Editing a nanobody against HxlR

The target was the bacterial HTH-type transcriptional activator HxlR: MKDVNYQLDECPVQKILNLFQGKWNLRIIYELSKHESMRFGELKKAVPDISNTVLTSTLKALENQGIVLRQQFNEVPPHVEYSLTESAKALDKVFQTMREWGNRYL

The starting nanobody, numbered sequentially along its chain, was: EVQLVESGGGLVQPGGSLTLSCAASGFTVSDYTMAWYRQAPGKKRELVAFITSGGVIQYMDSVKGRFTISRDNAKNSVYLQMNSLRAEDTAVYYCAANLWDRNMFSWGQGTLVTVSS

Nothing here was measured experimentally; all structures and binding effects are computed predictions.

The first candidate carried W100D in CDR3. The binder's Trp100 lay against target Thr56, Leu59, Lys60, Glu63, Arg70 and Tyr82 and hydrogen-bonded to Glu63. For W100D, the predicted consequence was that binding held. Asp100 touched target Lys60 and Arg70, and a salt bridge to Lys60 may have offset both the lost ring and the like charge of nearby Glu63. The starting design remained the template, the best design so far, on which the next edit was made.

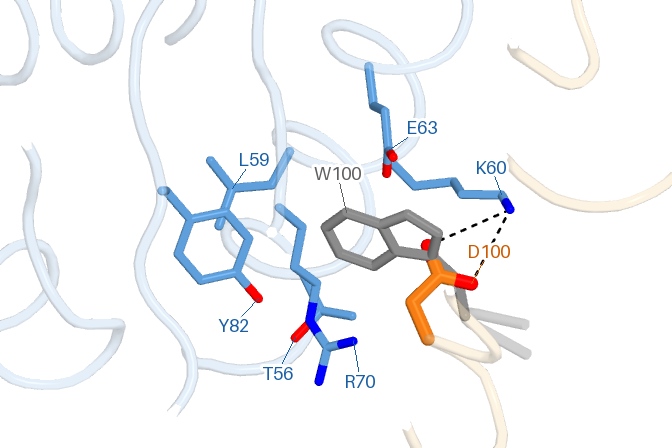
W100D, with the old side chain in gray, the new one in orange and target residues, including Lys60, Glu63 and Arg70, in blue. Each close-up shows one of several predicted models, with close polar atoms joined by dashes; the discussion ignores those that don't recur across predictions.

T33R replaced Thr33 of CDR1, which hydrogen-bonded to target Glu63. In its presence, predicted binding appeared greatly diminished. No reliable bound structure emerged. Although arginine complements glutamate in charge, it may have been too long for the space.

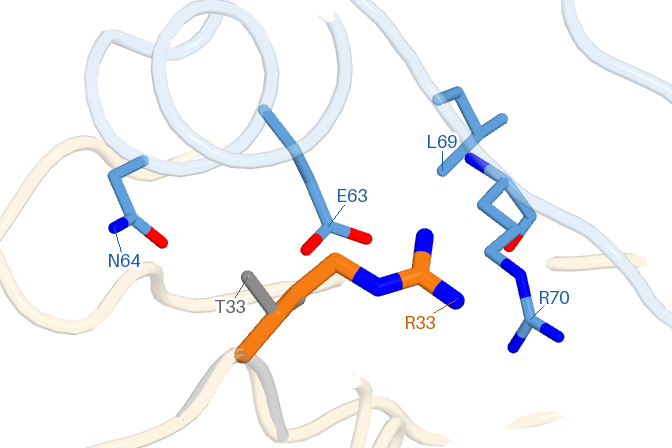
T33R overlaid on the earlier design's pose, near target Glu63, Asn64, Leu69 and Arg70.

N103D changed a CDR3 asparagine that only grazed target Arg70. The edit was predicted to make the nanobody bind better, and this candidate became the template. Asp103 hydrogen-bonded to Arg70 through its backbone, while the binder's Phe105 gained contact with Arg70 and a backbone hydrogen bond to target Gln72. A negative charge near the arginine may have helped the loop settle.

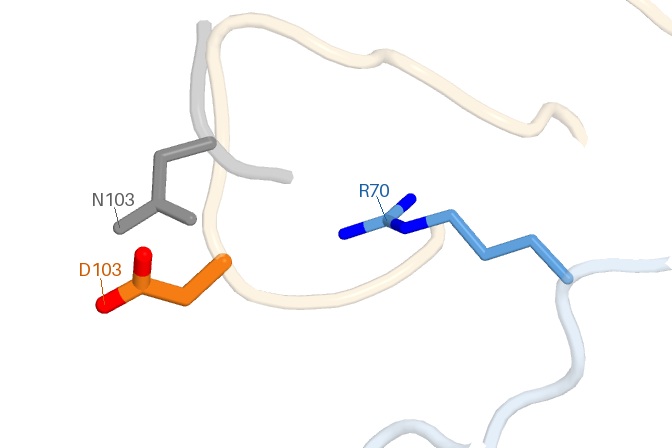
N103D beside target Arg70, with the old binder overlaid on the new pose.

T33H returned to the CDR1 threonine and its hydrogen bond with target Glu63. What it did to modelled binding was weaken it sharply. The nanobody could not be placed with confidence. Histidine, like arginine, is larger than threonine, which suggested a cramped position.

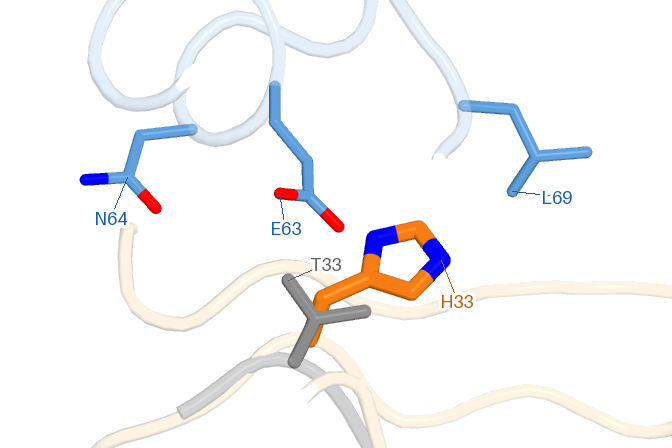
T33H near target Glu63, Asn64 and Leu69.

V56I enlarged Val56 of CDR2, which rested against target Gln65 and Gly66. With V56I, the nanobody ranked alongside the template in predicted binding. Isoleucine touched the same residues, so its extra carbon apparently added little, and the edit was not kept.

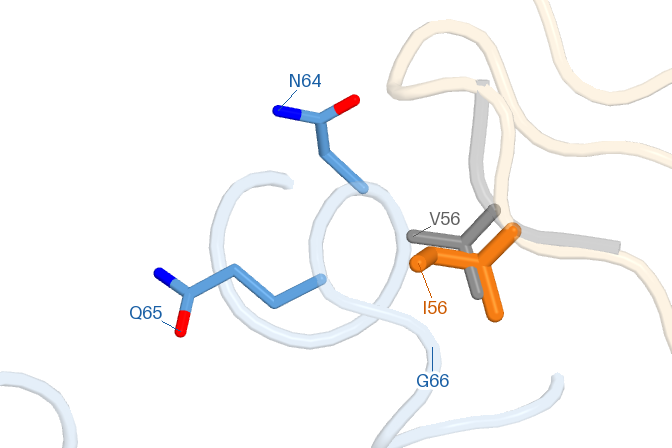
V56I near target Asn64, Gln65 and Gly66.

F105Q replaced Phe105 of CDR3, which lay along target Arg70, Gln71 and Gln72 and made a backbone hydrogen bond to Gln72. When it came to this edit, computed binding got worse. Glutamine kept that bond and added another to the Gln72 backbone, but no longer touched Arg70 or Gln71. The broad ring probably covered this target strand better.

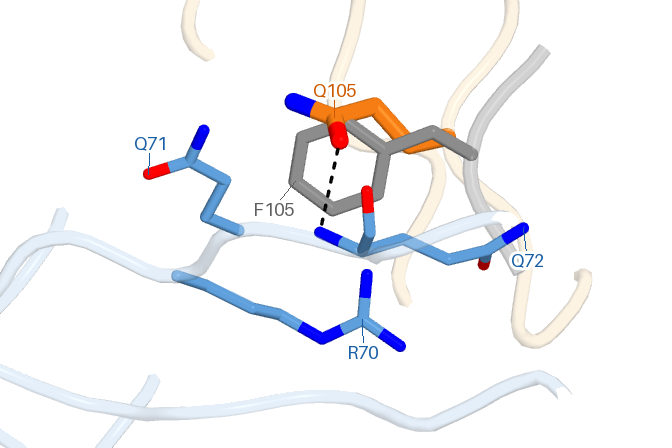
F105Q beside target Arg70, Gln71 and Gln72.

N98P altered Asn98 of CDR3, which hydrogen-bonded to target Glu63 and Arg70 and leaned on the latter. The predicted consequence was weaker binding. Proline hardly reached either residue, and the binder's Trp100 and Phe105 also lost contacts. Its side chain cannot form hydrogen bonds, and its rigidity may have disturbed the loop.

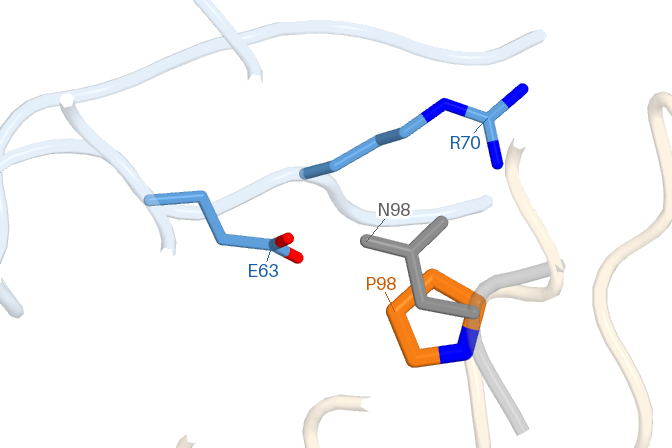
N98P near target Glu63 and Arg70.

W100Q put glutamine in place of the CDR3 tryptophan that spanned the target surface from helical Thr56 to Tyr82 on a strand. In its presence, modelled binding appeared diminished. Gln100 touched only target Lys60 and Arg70. It gave up much the same surface as aspartate had, presumably without a charge to compensate.

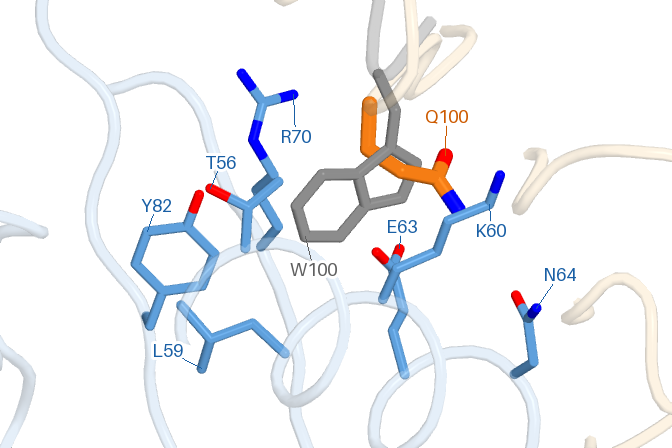
W100Q among target Thr56, Leu59, Lys60, Glu63, Arg70 and Tyr82.

N98Y+R102Y changed CDR3 at Asn98, which bonded to target Glu63 and Arg70, and at Arg102, whose backbone bonded to Arg70. The pair was predicted to make the nanobody bind far worse. No trustworthy complex resulted. The rings may have crowded the loop, but neither edit could be blamed alone.

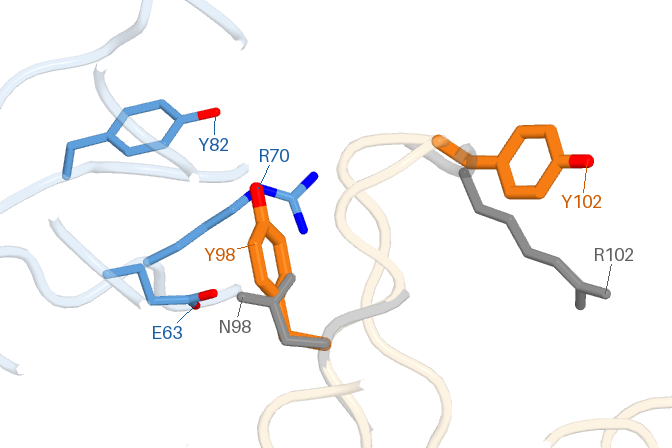
N98Y+R102Y overlaid on the earlier design's pose, near target Glu63, Arg70 and Tyr82.

W100Y exchanged the binder's Trp100, with its wide footprint and hydrogen bond to target Glu63, for another aromatic residue. What this did to predicted binding was weaken it. Tyrosine kept the bond and touched target Leu59, Lys60, Glu63 and Arg70, but missed Thr56 and Tyr82. A single ring seemed too small to span the patch.

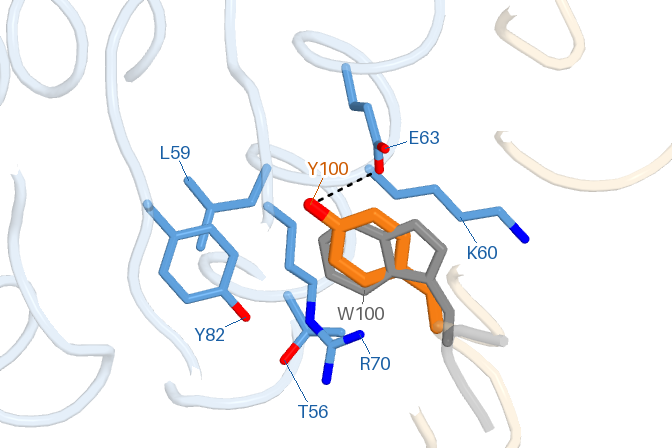
W100Y among target Thr56, Leu59, Lys60, Glu63, Arg70 and Tyr82.

W100H+R102Y replaced that same tryptophan together with the binder's Arg102, both of which contacted target Arg70. With these edits, the nanobody ranked far below the template in expected binding. Its placement became uncertain. A smaller ring at position 100 plausibly contributed, although this candidate also shared R102Y with the earlier pair, and that edit was never tried alone.

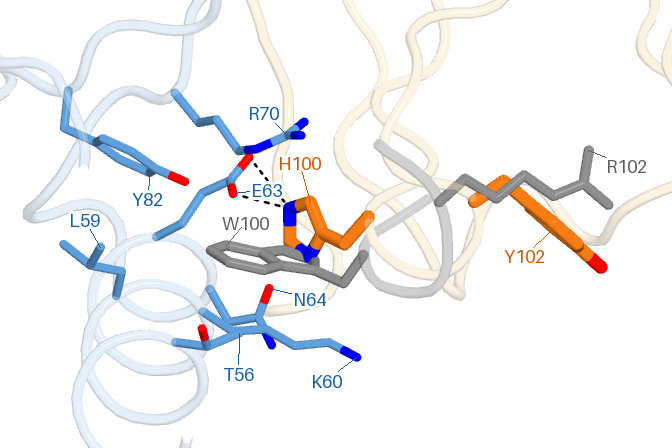
W100H+R102Y near target residues including Lys60, Glu63, Arg70 and Tyr82.

V56L revisited the CDR2 valine resting on target Gln65 and Gly66. Here, computed binding got much worse. There was no dependable structure to explain why. Valine and the tolerated isoleucine both branch next to the backbone, whereas leucine branches farther out, so shape may have mattered.

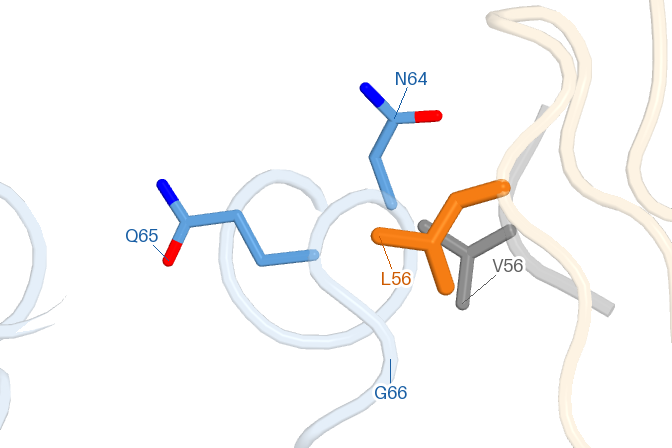
V56L near target Asn64, Gln65 and Gly66.

V56Y+Q58L changed that valine along with Gln58 of CDR2, which touched target Thr85 and hydrogen-bonded to Ser87 and the Gly66 backbone. The predicted consequence was that binding worsened. Tyr56 met target Gly66, Leu69 and Thr85, and Leu58 met Leu69. The bonds from position 58 disappeared, as did one from binder Thr52 to target Asn64. These losses may have outweighed gains that included a salt bridge from framework Lys44 to target Glu75, though the edits' effects could not be separated.

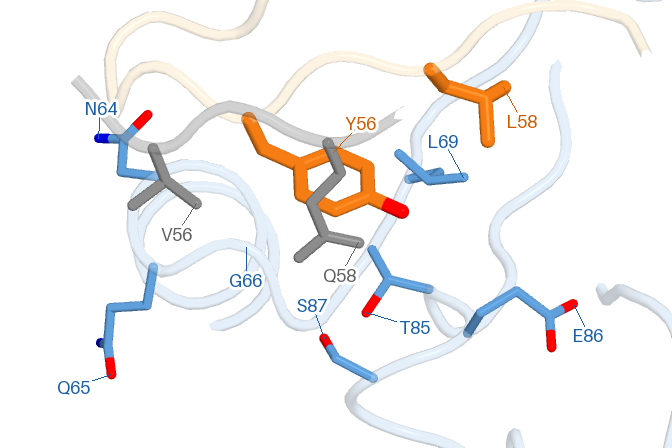
V56Y+Q58L near target residues including Gln65, Gly66, Leu69, Thr85 and Ser87.

S53D placed an acid at Ser53 of CDR2, which hydrogen-bonded to target Asn64. In its presence, predicted binding appeared severely reduced. No clear binding arrangement was found. Aspartate is larger, charged and unable to donate a hydrogen bond as a hydroxyl does, any of which might have been responsible.

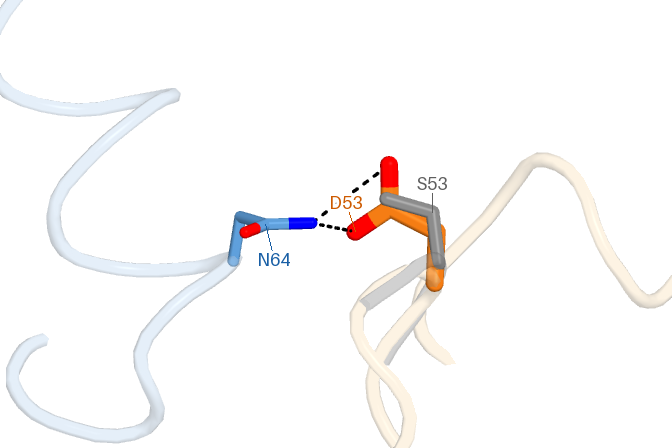
S53D beside target Asn64.

N98S shortened the CDR3 asparagine that linked target Glu63 and Arg70. The edit was predicted to make the nanobody bind better, and it joined N103D in the template. Serine bonded to both partners. The binder's Thr33 gained packing against Glu63 and its Leu99 a backbone hydrogen bond to Arg70, although its Tyr37 and Gln58 lost hydrogen bonds. A smaller polar residue probably let the loop sit closer while preserving the bonds that proline had removed.

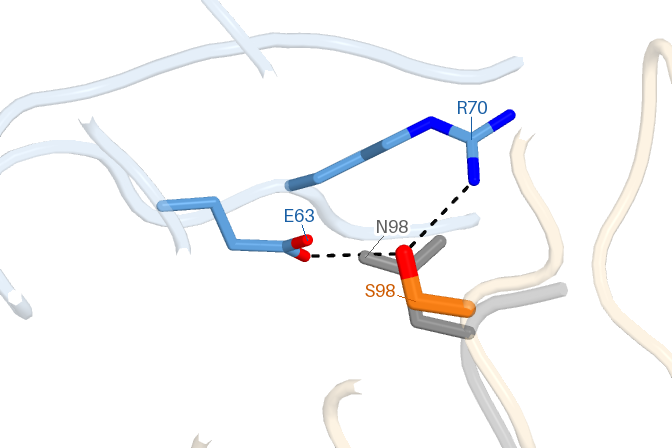
N98S near target Glu63 and Arg70.

G54L+D101E changed Gly54 of CDR2, which shared a backbone-to-backbone hydrogen bond with target Asn64, and Asp101 of CDR3, which had no lasting target contact. What the pair did to modelled binding was strengthen it, and both edits were kept. Leu54 lay against target Asn64 and Gln65 in place of the backbone bond, while Glu101 just brushed target Lys60. Added packing, a longer reach toward the positive lysine, or both could have accounted for the gain.

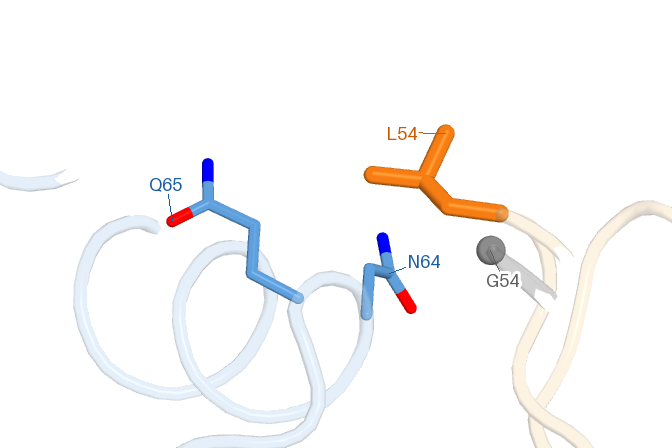
G54L beside target Asn64 and Gln65.

The best design overall carried G54L+N98S+D101E+N103D and had a confidently modelled interface. It was predicted to bind far better than the starting nanobody, and its sequence was: EVQLVESGGGLVQPGGSLTLSCAASGFTVSDYTMAWYRQAPGKKRELVAFITSLGVIQYMDSVKGRFTISRDNAKNSVYLQMNSLRAEDTAVYYCAASLWERDMFSWGQGTLVTVSS

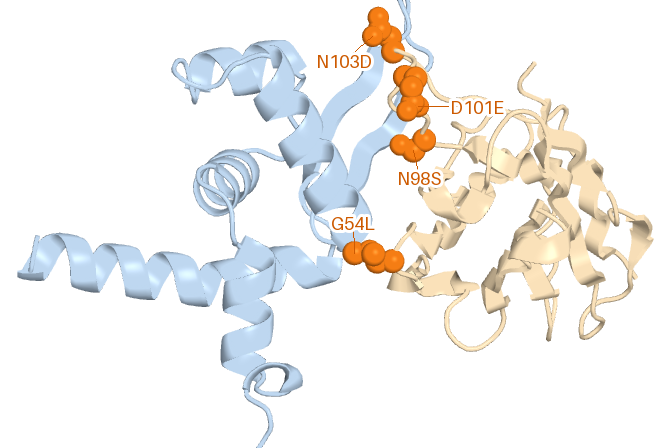
The whole final complex, with the target in pale blue, the binder in pale orange and side chains that differ from the start as orange spheres.

Taken together, the predictions favored a binder whose CDR3 closed around target Glu63 and Arg70. Tryptophan suited binder position 100, where only aspartate matched it, and small, hydrogen-bonding serine suited position 98. Phenylalanine at 105 covered the target strand from Arg70 to Gln72. Aspartate was preferred to asparagine at 103, and the backbones of binder residues 99, 102 and 103 all held Arg70. Around target Asn64, Gln65 and Gly66, the favored CDR2 offered hydrogen bonds from Thr52 and Ser53 and valine or isoleucine at 56. Leu54 was supported only in combination with Glu101.

The predictions disfavored large residues in place of the binder's Thr33, aspartate at 53, leucine at 56, proline at 98, smaller neutral residues at 100 and glutamine at 105, as well as the pairs containing V56Y or R102Y. An added salt bridge was not enough by itself, since binder Asp103 formed one with target Arg70 in several candidates that were predicted to bind worse.